Researcher: The target is a heavy-metal-associated domain-containing protein from an unclassified Marinobacter.

Target sequence: MKTTLLILTLMGALVHIAAMPPKAYADETQSARQSTTTLRIDDMSTPACPALVEAAVAKVRGVESVKASLDTKTAIVYYDASQSAPRDFMLAIRKDVGFHSEIQQ

Starting minibinder: SREKEELISDVRHQLDEIKDLRIEYLHVLGTGDSDEAREAVDDLKDLRDRLKELKGEFERAVGDDDDDDVGEVRSSLNTQLDFIEIVLKAYEKQ

Structure prediction before any mutation:
């Protein structure tokens, strides 16, 4: 009597393709219409730097306010996301102040 | 006109040079010793005078022209002056 083996080719590999959940990583804190981003600006080292960063970012369309701090080396930008994005603030700081910046989230 | 286009091009080139120098002097202020910082302040004052002269030459040449390129150059001249004044004010009381 010879054993007959049933070959099960299961769905395993095919099912794995559908298991790609969306990345639900939200870094937004805010009221309904105002967006906020925080930039890290390690090059801010002197008393003039916060005012320069604020002046550069304030010229970007859609920026409602900006607060730079020498103590934390950060700038917090409050803005209308339909008009601008964090990349626009980073470019303005680079072009007008000469500083590199990074989104701190 | 060709003369206006050449003026605008020349002023834009000088504004780019002035911006690069301003950023370099700001870097020296952040990293240099007290003698280097004092020299950078003096260099910023000279750069401010150069920029005021450039602005004066530009305004005399264009007058009340409302061309978009003239307006952009005028805005850039003023922005550069504002940035230099921010730095000089921070060091004026030191």
């Amino acid at each position: 009597m010879k054993t007959t083996l049933l070959i099960l080719t299961l769905m395993g590999a095919l099912v794995h393709i559908a298991a790609m959940p969306p990345k639900a990583y939200a870094d937004e804190t805010q009221s309904a219409r105002q967006s906020t981003t925080t930039l890290r600006i390690d090059d801010m080292s002197t008393p003039a730097c916060p005012a320069l960063v604020e002046a550069a970012v304030a010229k970007v369309r859609g920026v409602e306010s900006v607060k730079a701090s020498l103590d934390t080396k950060t700038a917090i930008v409050y803005y209308d996301a339909s008009q601008s994005a964090p990349r626009d603030f980073m470019l303005a700081i680079r072009k007008d102040v000469g500083f590199h910046s990074e989104i701190q989230q | 006109s060709r003369e206006k286009e050449e003026l605008i091009s020349d002023v834009r080139h000088q504004l780019d040079e002035i911006k690069d120098l301003r950023i370099e002097y700001l870097h020296v202020l952040g990293t240099g010793d007290s003698d280097e910082a004092r020299e950078a302040v003096d260099d910023l004052k000279d750069l401010r005078d150069r920029l005021k002269e450039l602005k004066g030459e530009f305004e005399r040449a264009v007058g009340d022209d409302d061309d978009d390129d003239v307006g952009e150059v005028r805005s850039s001249l003023n922005t550069q002056l504002d940035f230099i004044e921010i730095v000089l004010k921070a060091y004026e009381k030191q």

Modeller: All structures and outcomes here are computed rather than measured, so real binding may differ.

Researcher: What does K19I+F83W do to the binder?

Modeller: Predicted affinity falls sharply, so the starting design remains the incumbent. Binder F83 sits against target L52, A55, A56, D96 and V97, while binder K19 grazes target K95. The mutant cannot be placed reliably. Tryptophan may be too bulky for that largely nonpolar patch, but either mutation could be responsible.

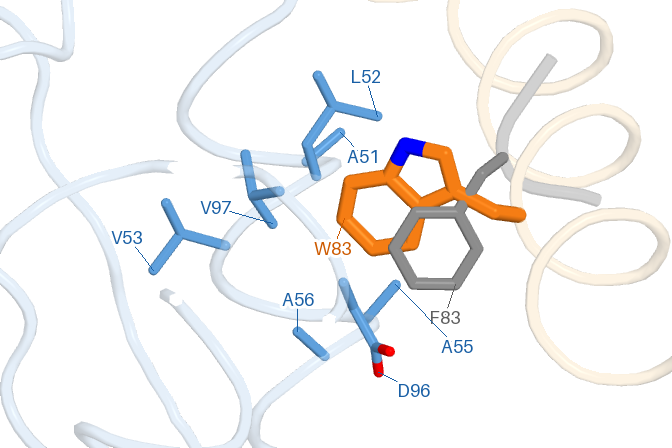
F83W, with the old side chain gray, the new one orange, and target residues including L52, A55 and V97 blue. In every panel, a dashed line is a polar contact in that particular model; the discussion ignores those that don't recur across predictions.

Researcher: And I23Q+N78E?

Modeller: The modelled interaction gets stronger, making this the incumbent. In helix 1, I23 lies against target V97 and G98; the more polar glutamine meets target F99 as the binder shifts. Position 78, in helix 3, has no lasting contact either way. Neither mutation can be credited alone.

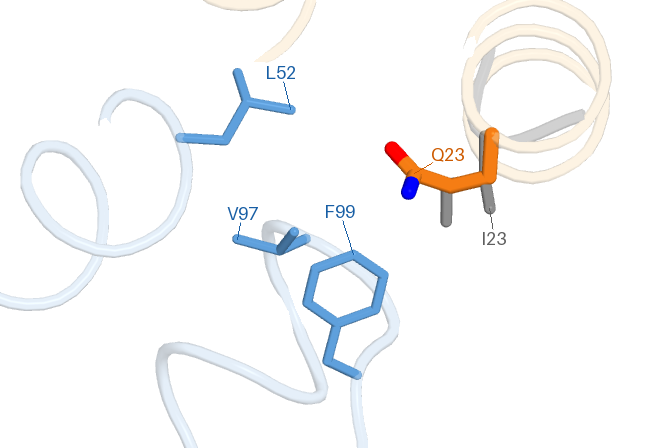
I23Q near target L52, V97 and F99, with the old binder overlaid on the new pose.

Researcher: What about R22T?

Modeller: It is computed to be highly unfavorable and is dropped. Binder R22 hydrogen-bonds to the backbone of target D96 and V97, and with threonine no dependable complex emerges. The short side chain probably cannot reach those carbonyls.

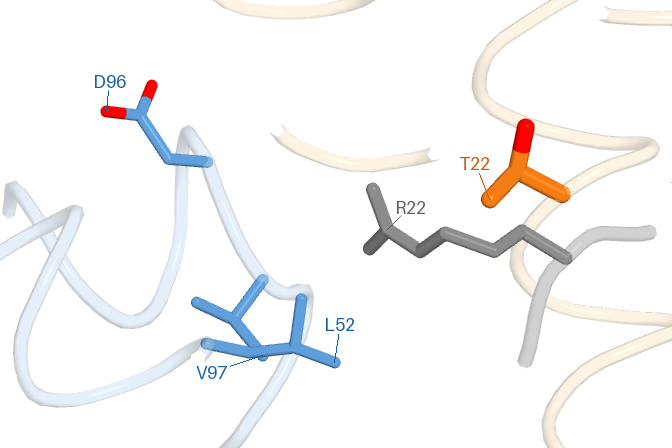
R22T beside target L52, D96 and V97.

Researcher: How does R22K+F83Y fare?

Modeller: The modelled interaction gets much weaker, so the incumbent stays. The binder's placement becomes uncertain. Lysine keeps the charge but lacks arginine's branched hydrogen-bond donors, while tyrosine brings a hydroxyl to a mostly nonpolar patch. Either could hurt.

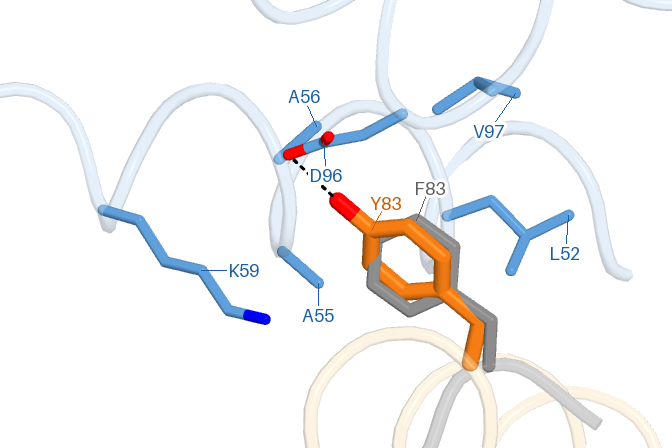
F83Y among target L52, A55, A56 and V97.

Researcher: What happens with Q23I+F83I?

Modeller: Predicted affinity falls steeply, and both are discarded. Restored I23 meets target G98 instead of F99. Binder I83 keeps target L52 and D96 but misses A55, A56 and V97. Binder R22 gains packing against target V97, while binder T79 leaves target K59. Isoleucine seems unable to cover what the ring does, though the reversion may contribute.

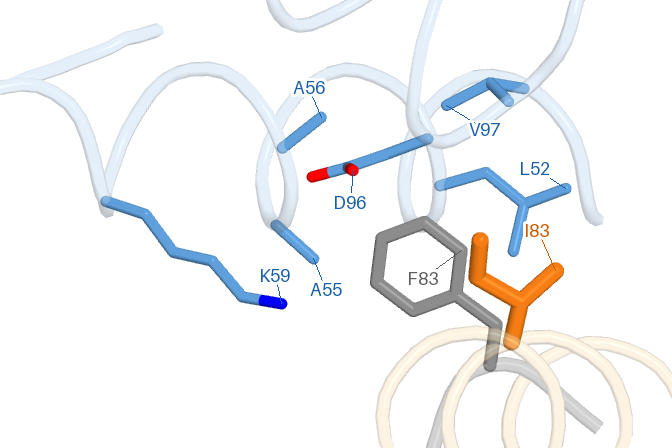
F83I facing target L52, A55, A56 and D96.

Researcher: And Q80E?

Modeller: This step is computed to be very unfavorable, so glutamine stays. Binder Q80, in helix 3, hydrogen-bonds to target D96's backbone; glutamate holds no contact, and binder R22 loses its bond to target V97. Glutamate cannot donate to a carbonyl, and the target's aspartate may repel it.

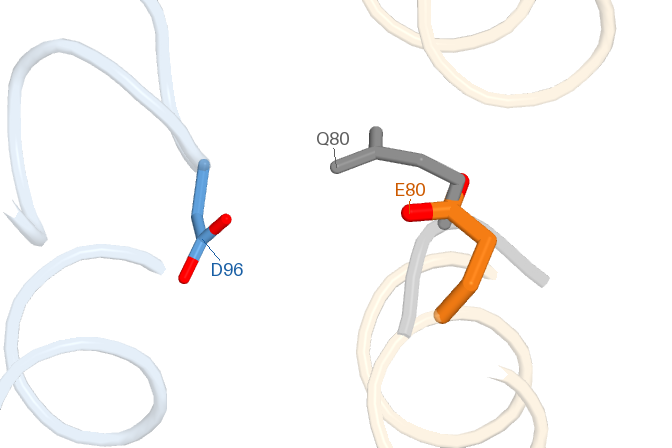
Q80E beside target D96.

Researcher: What does G30A+A90G give?

Modeller: A far weaker modelled interaction, so neither is kept. Binder G30 brushes target T46, and binder A90 rests on target A48; the mutant has no trustworthy placement. Adding a methyl could crowd the target loop, while removing one could cost packing and helix stability.

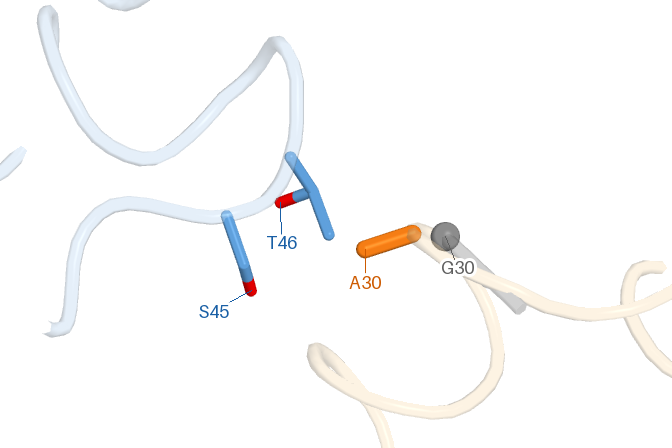
G30A near target S45 and T46, with the variant overlaid on the earlier pose.

Researcher: How about F83A?

Modeller: Predicted affinity falls a long way, and phenylalanine stays. Of the patch the ring covers, alanine only skims target L52, and binder T79 loses target K59. This single mutation suggests that the ring's broad hydrophobic surface anchors helix 3.

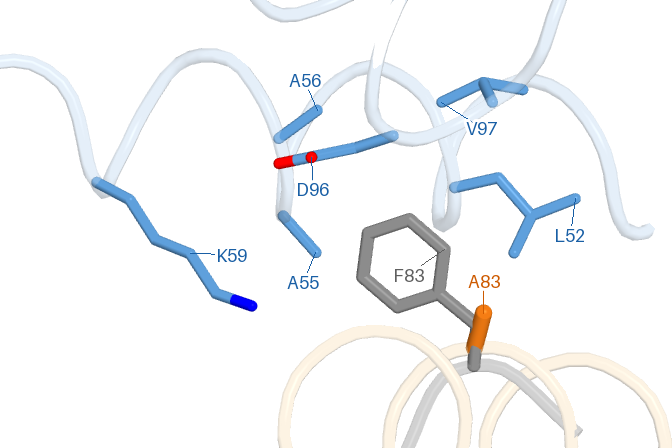
F83A opposite target L52, A55, A56 and V97.

Researcher: And A90F?

Modeller: Predicted affinity rises, giving a new incumbent. Alanine, near the end of helix 3, touches target A48; phenylalanine also reaches target P47. Aromatic rings pack well against proline, which plausibly explains the gain.

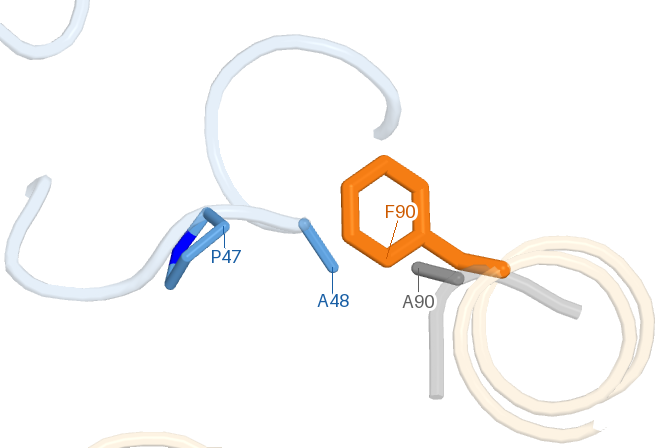
A90F beside target P47 and A48.

Researcher: What comes of R22W?

Modeller: The modelled interaction gets weaker, so arginine stays. Its bond to target V97's backbone gives way to glancing contacts with target L52, D96 and V97. Binder Q23 and L26 gain packing, but binder E72 loses its salt bridge to target K95, and binder Q80 its bond to target D96. Extra packing apparently cannot replace these polar links.

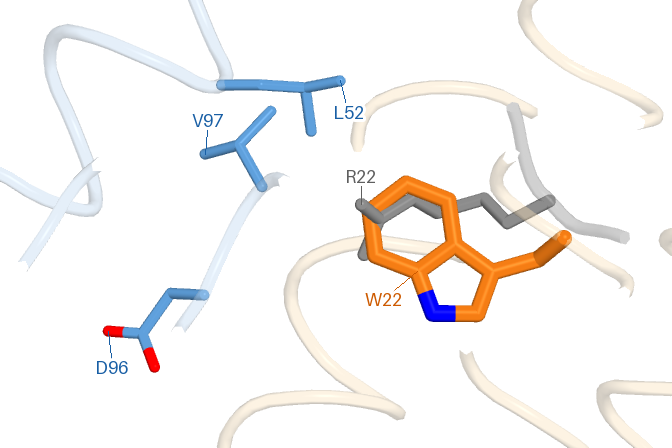
R22W near target L52, D96 and V97.

Researcher: What about T79S+F90H?

Modeller: Predicted affinity is about unchanged, and the incumbent stands. Histidine covers target P47 and A48 as phenylalanine does. Binder T79 leans on target K59 and D96, whereas serine hydrogen-bonds to that aspartate. Binder Q23 and L26 gain contacts while K19, R22 and E72 lose polar links, so the changes may cancel.

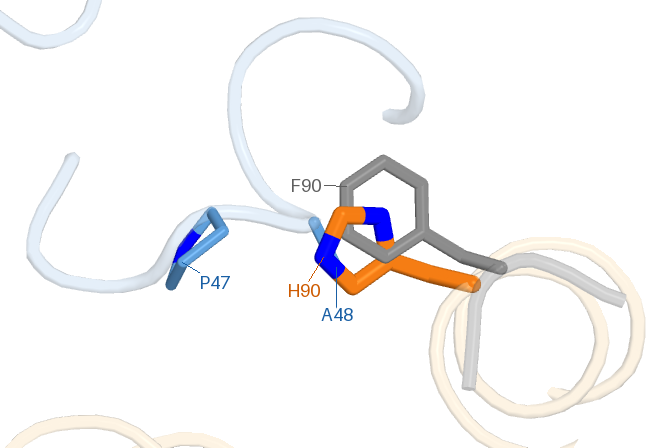
F90H beside target P47 and A48.

Researcher: And E39R+F90H?

Modeller: This step is computed to be roughly neutral and is not adopted. Binder position 39, in helix 2, engages the target in neither form. Histidine again lies against target P47 and A48, suggesting that a more polar ring can serve here.

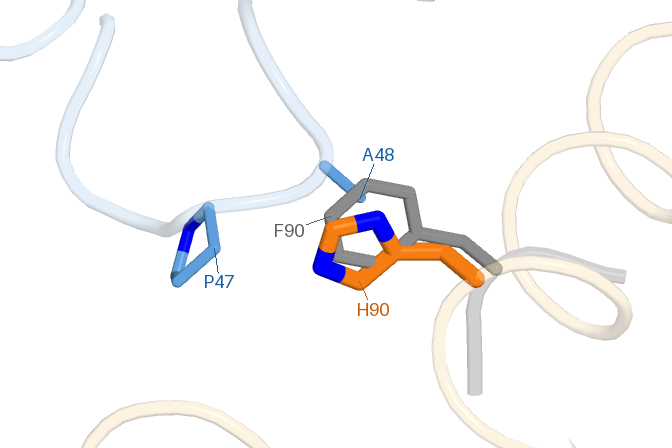
F90H with target P47 and A48.

Researcher: How does H27S+K55L do?

Modeller: The modelled interaction holds about level, leaving the incumbent in place. Serine gives up binder H27's faint touch on target S45 and T46, and binder position 55, in helix 2, has no persistent contact before or after. Neither appears to contribute much.

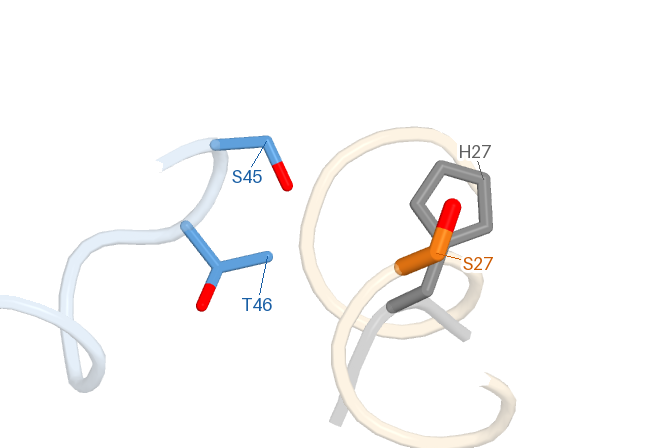
H27S near target S45 and T46.

Researcher: What does K52R+D82E do?

Modeller: It is computed to be favorable and becomes the incumbent. Binder D82, in helix 3, hardly reaches target K59, whereas glutamate, one methylene longer, forms a salt bridge with it. That is a plausible cause, although K52R, off the interface in helix 2, is not separated from it.

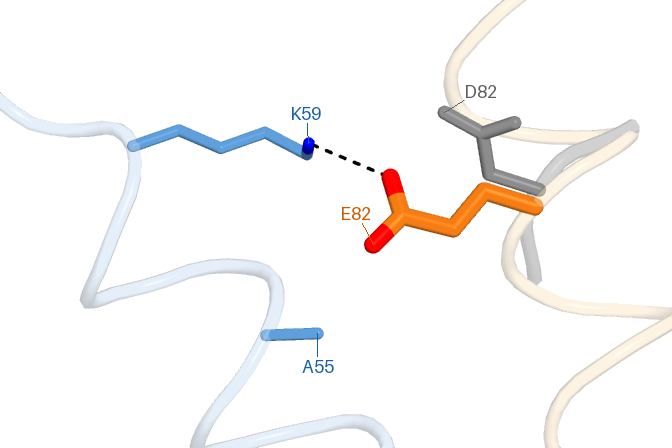
D82E beside target A55 and K59.

Researcher: And G30N+T79S?

Modeller: Predicted affinity falls heavily, and the pair is dropped. Where glycine grazes target T46, asparagine presses against target S45 and T46 and hydrogen-bonds to the former. But binder S79 scarcely meets target K59 and D96, binder Q80 loses its backbone bond, and binder F83 leaves target A55 and A56. Bulk at binder position 30 may pry the interface apart, though T79S could share the blame.

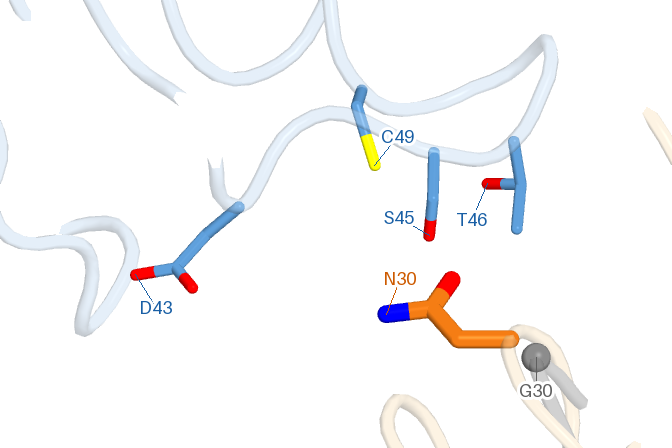
G30N near target D43, S45, T46 and C49, with the old binder overlaid on the new pose.

Researcher: What about K19T+T79S?

Modeller: The modelled interaction gets weaker, so neither is kept. Threonine loses binder K19's hydrogen bond to target K95's backbone, and serine trades packing for a bond to target D96. Binder L26 and V87 gain packing, but Q80 and F83 suffer the same losses as in the previous step. Those may matter, but T79S also appears in a neutral pair, so its role is unresolved.

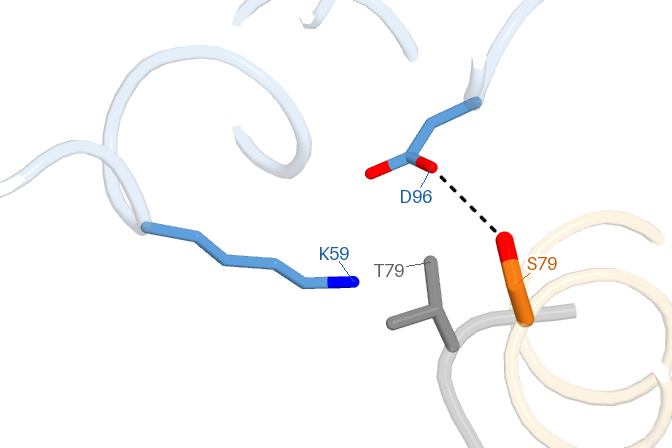
T79S beside target K59 and D96.

Researcher: Which design is best overall?

Modeller: The one carrying I23Q+K52R+N78E+D82E+A90F, with predicted affinity far above the start and a confidently modelled interface.

Its sequence: SREKEELISDVRHQLDEIKDLRQEYLHVLGTGDSDEAREAVDDLKDLRDRLRELKGEFERAVGDDDDDDVGEVRSSLETQLEFIEIVLKFYEKQ

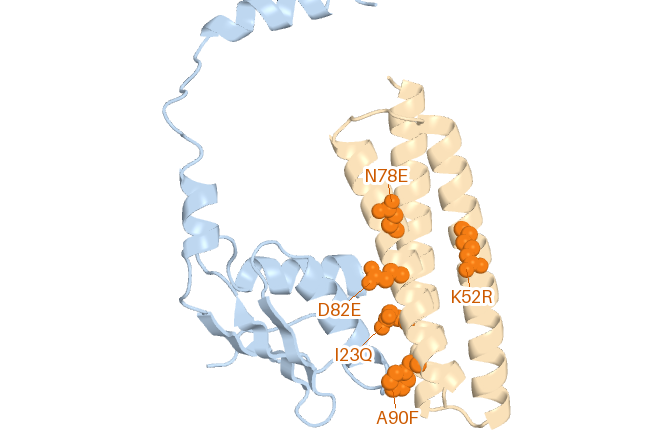
The final complex, with the target pale blue, the binder pale orange and side chains differing from the start as orange spheres.

Researcher: What does this target want from a binder?

Modeller: The predictions favor a hydrophobic face on helix 3: phenylalanine at 83 over target L52, A55 and A56, supported by binder I86 and V87, and a ring at binder position 90, phenylalanine or apparently histidine, against target P47 and A48. From helix 1, L26 covers target T46 and C49.

Around that face, they favor long hydrogen-bond donors, with binder K19, R22 and Q80 reaching the backbone of target K95, V97 and D96 respectively. Acidic binder E72 and E82 pair with target K95 and K59, with binder S76 and T79 also contacting those lysines.

They disfavor shrinking binder F83, replacing R22 with threonine or tryptophan, and putting glutamate at 80. Larger rings at 83 and side chains in place of binder G30 also look risky, though that evidence comes only from paired mutations.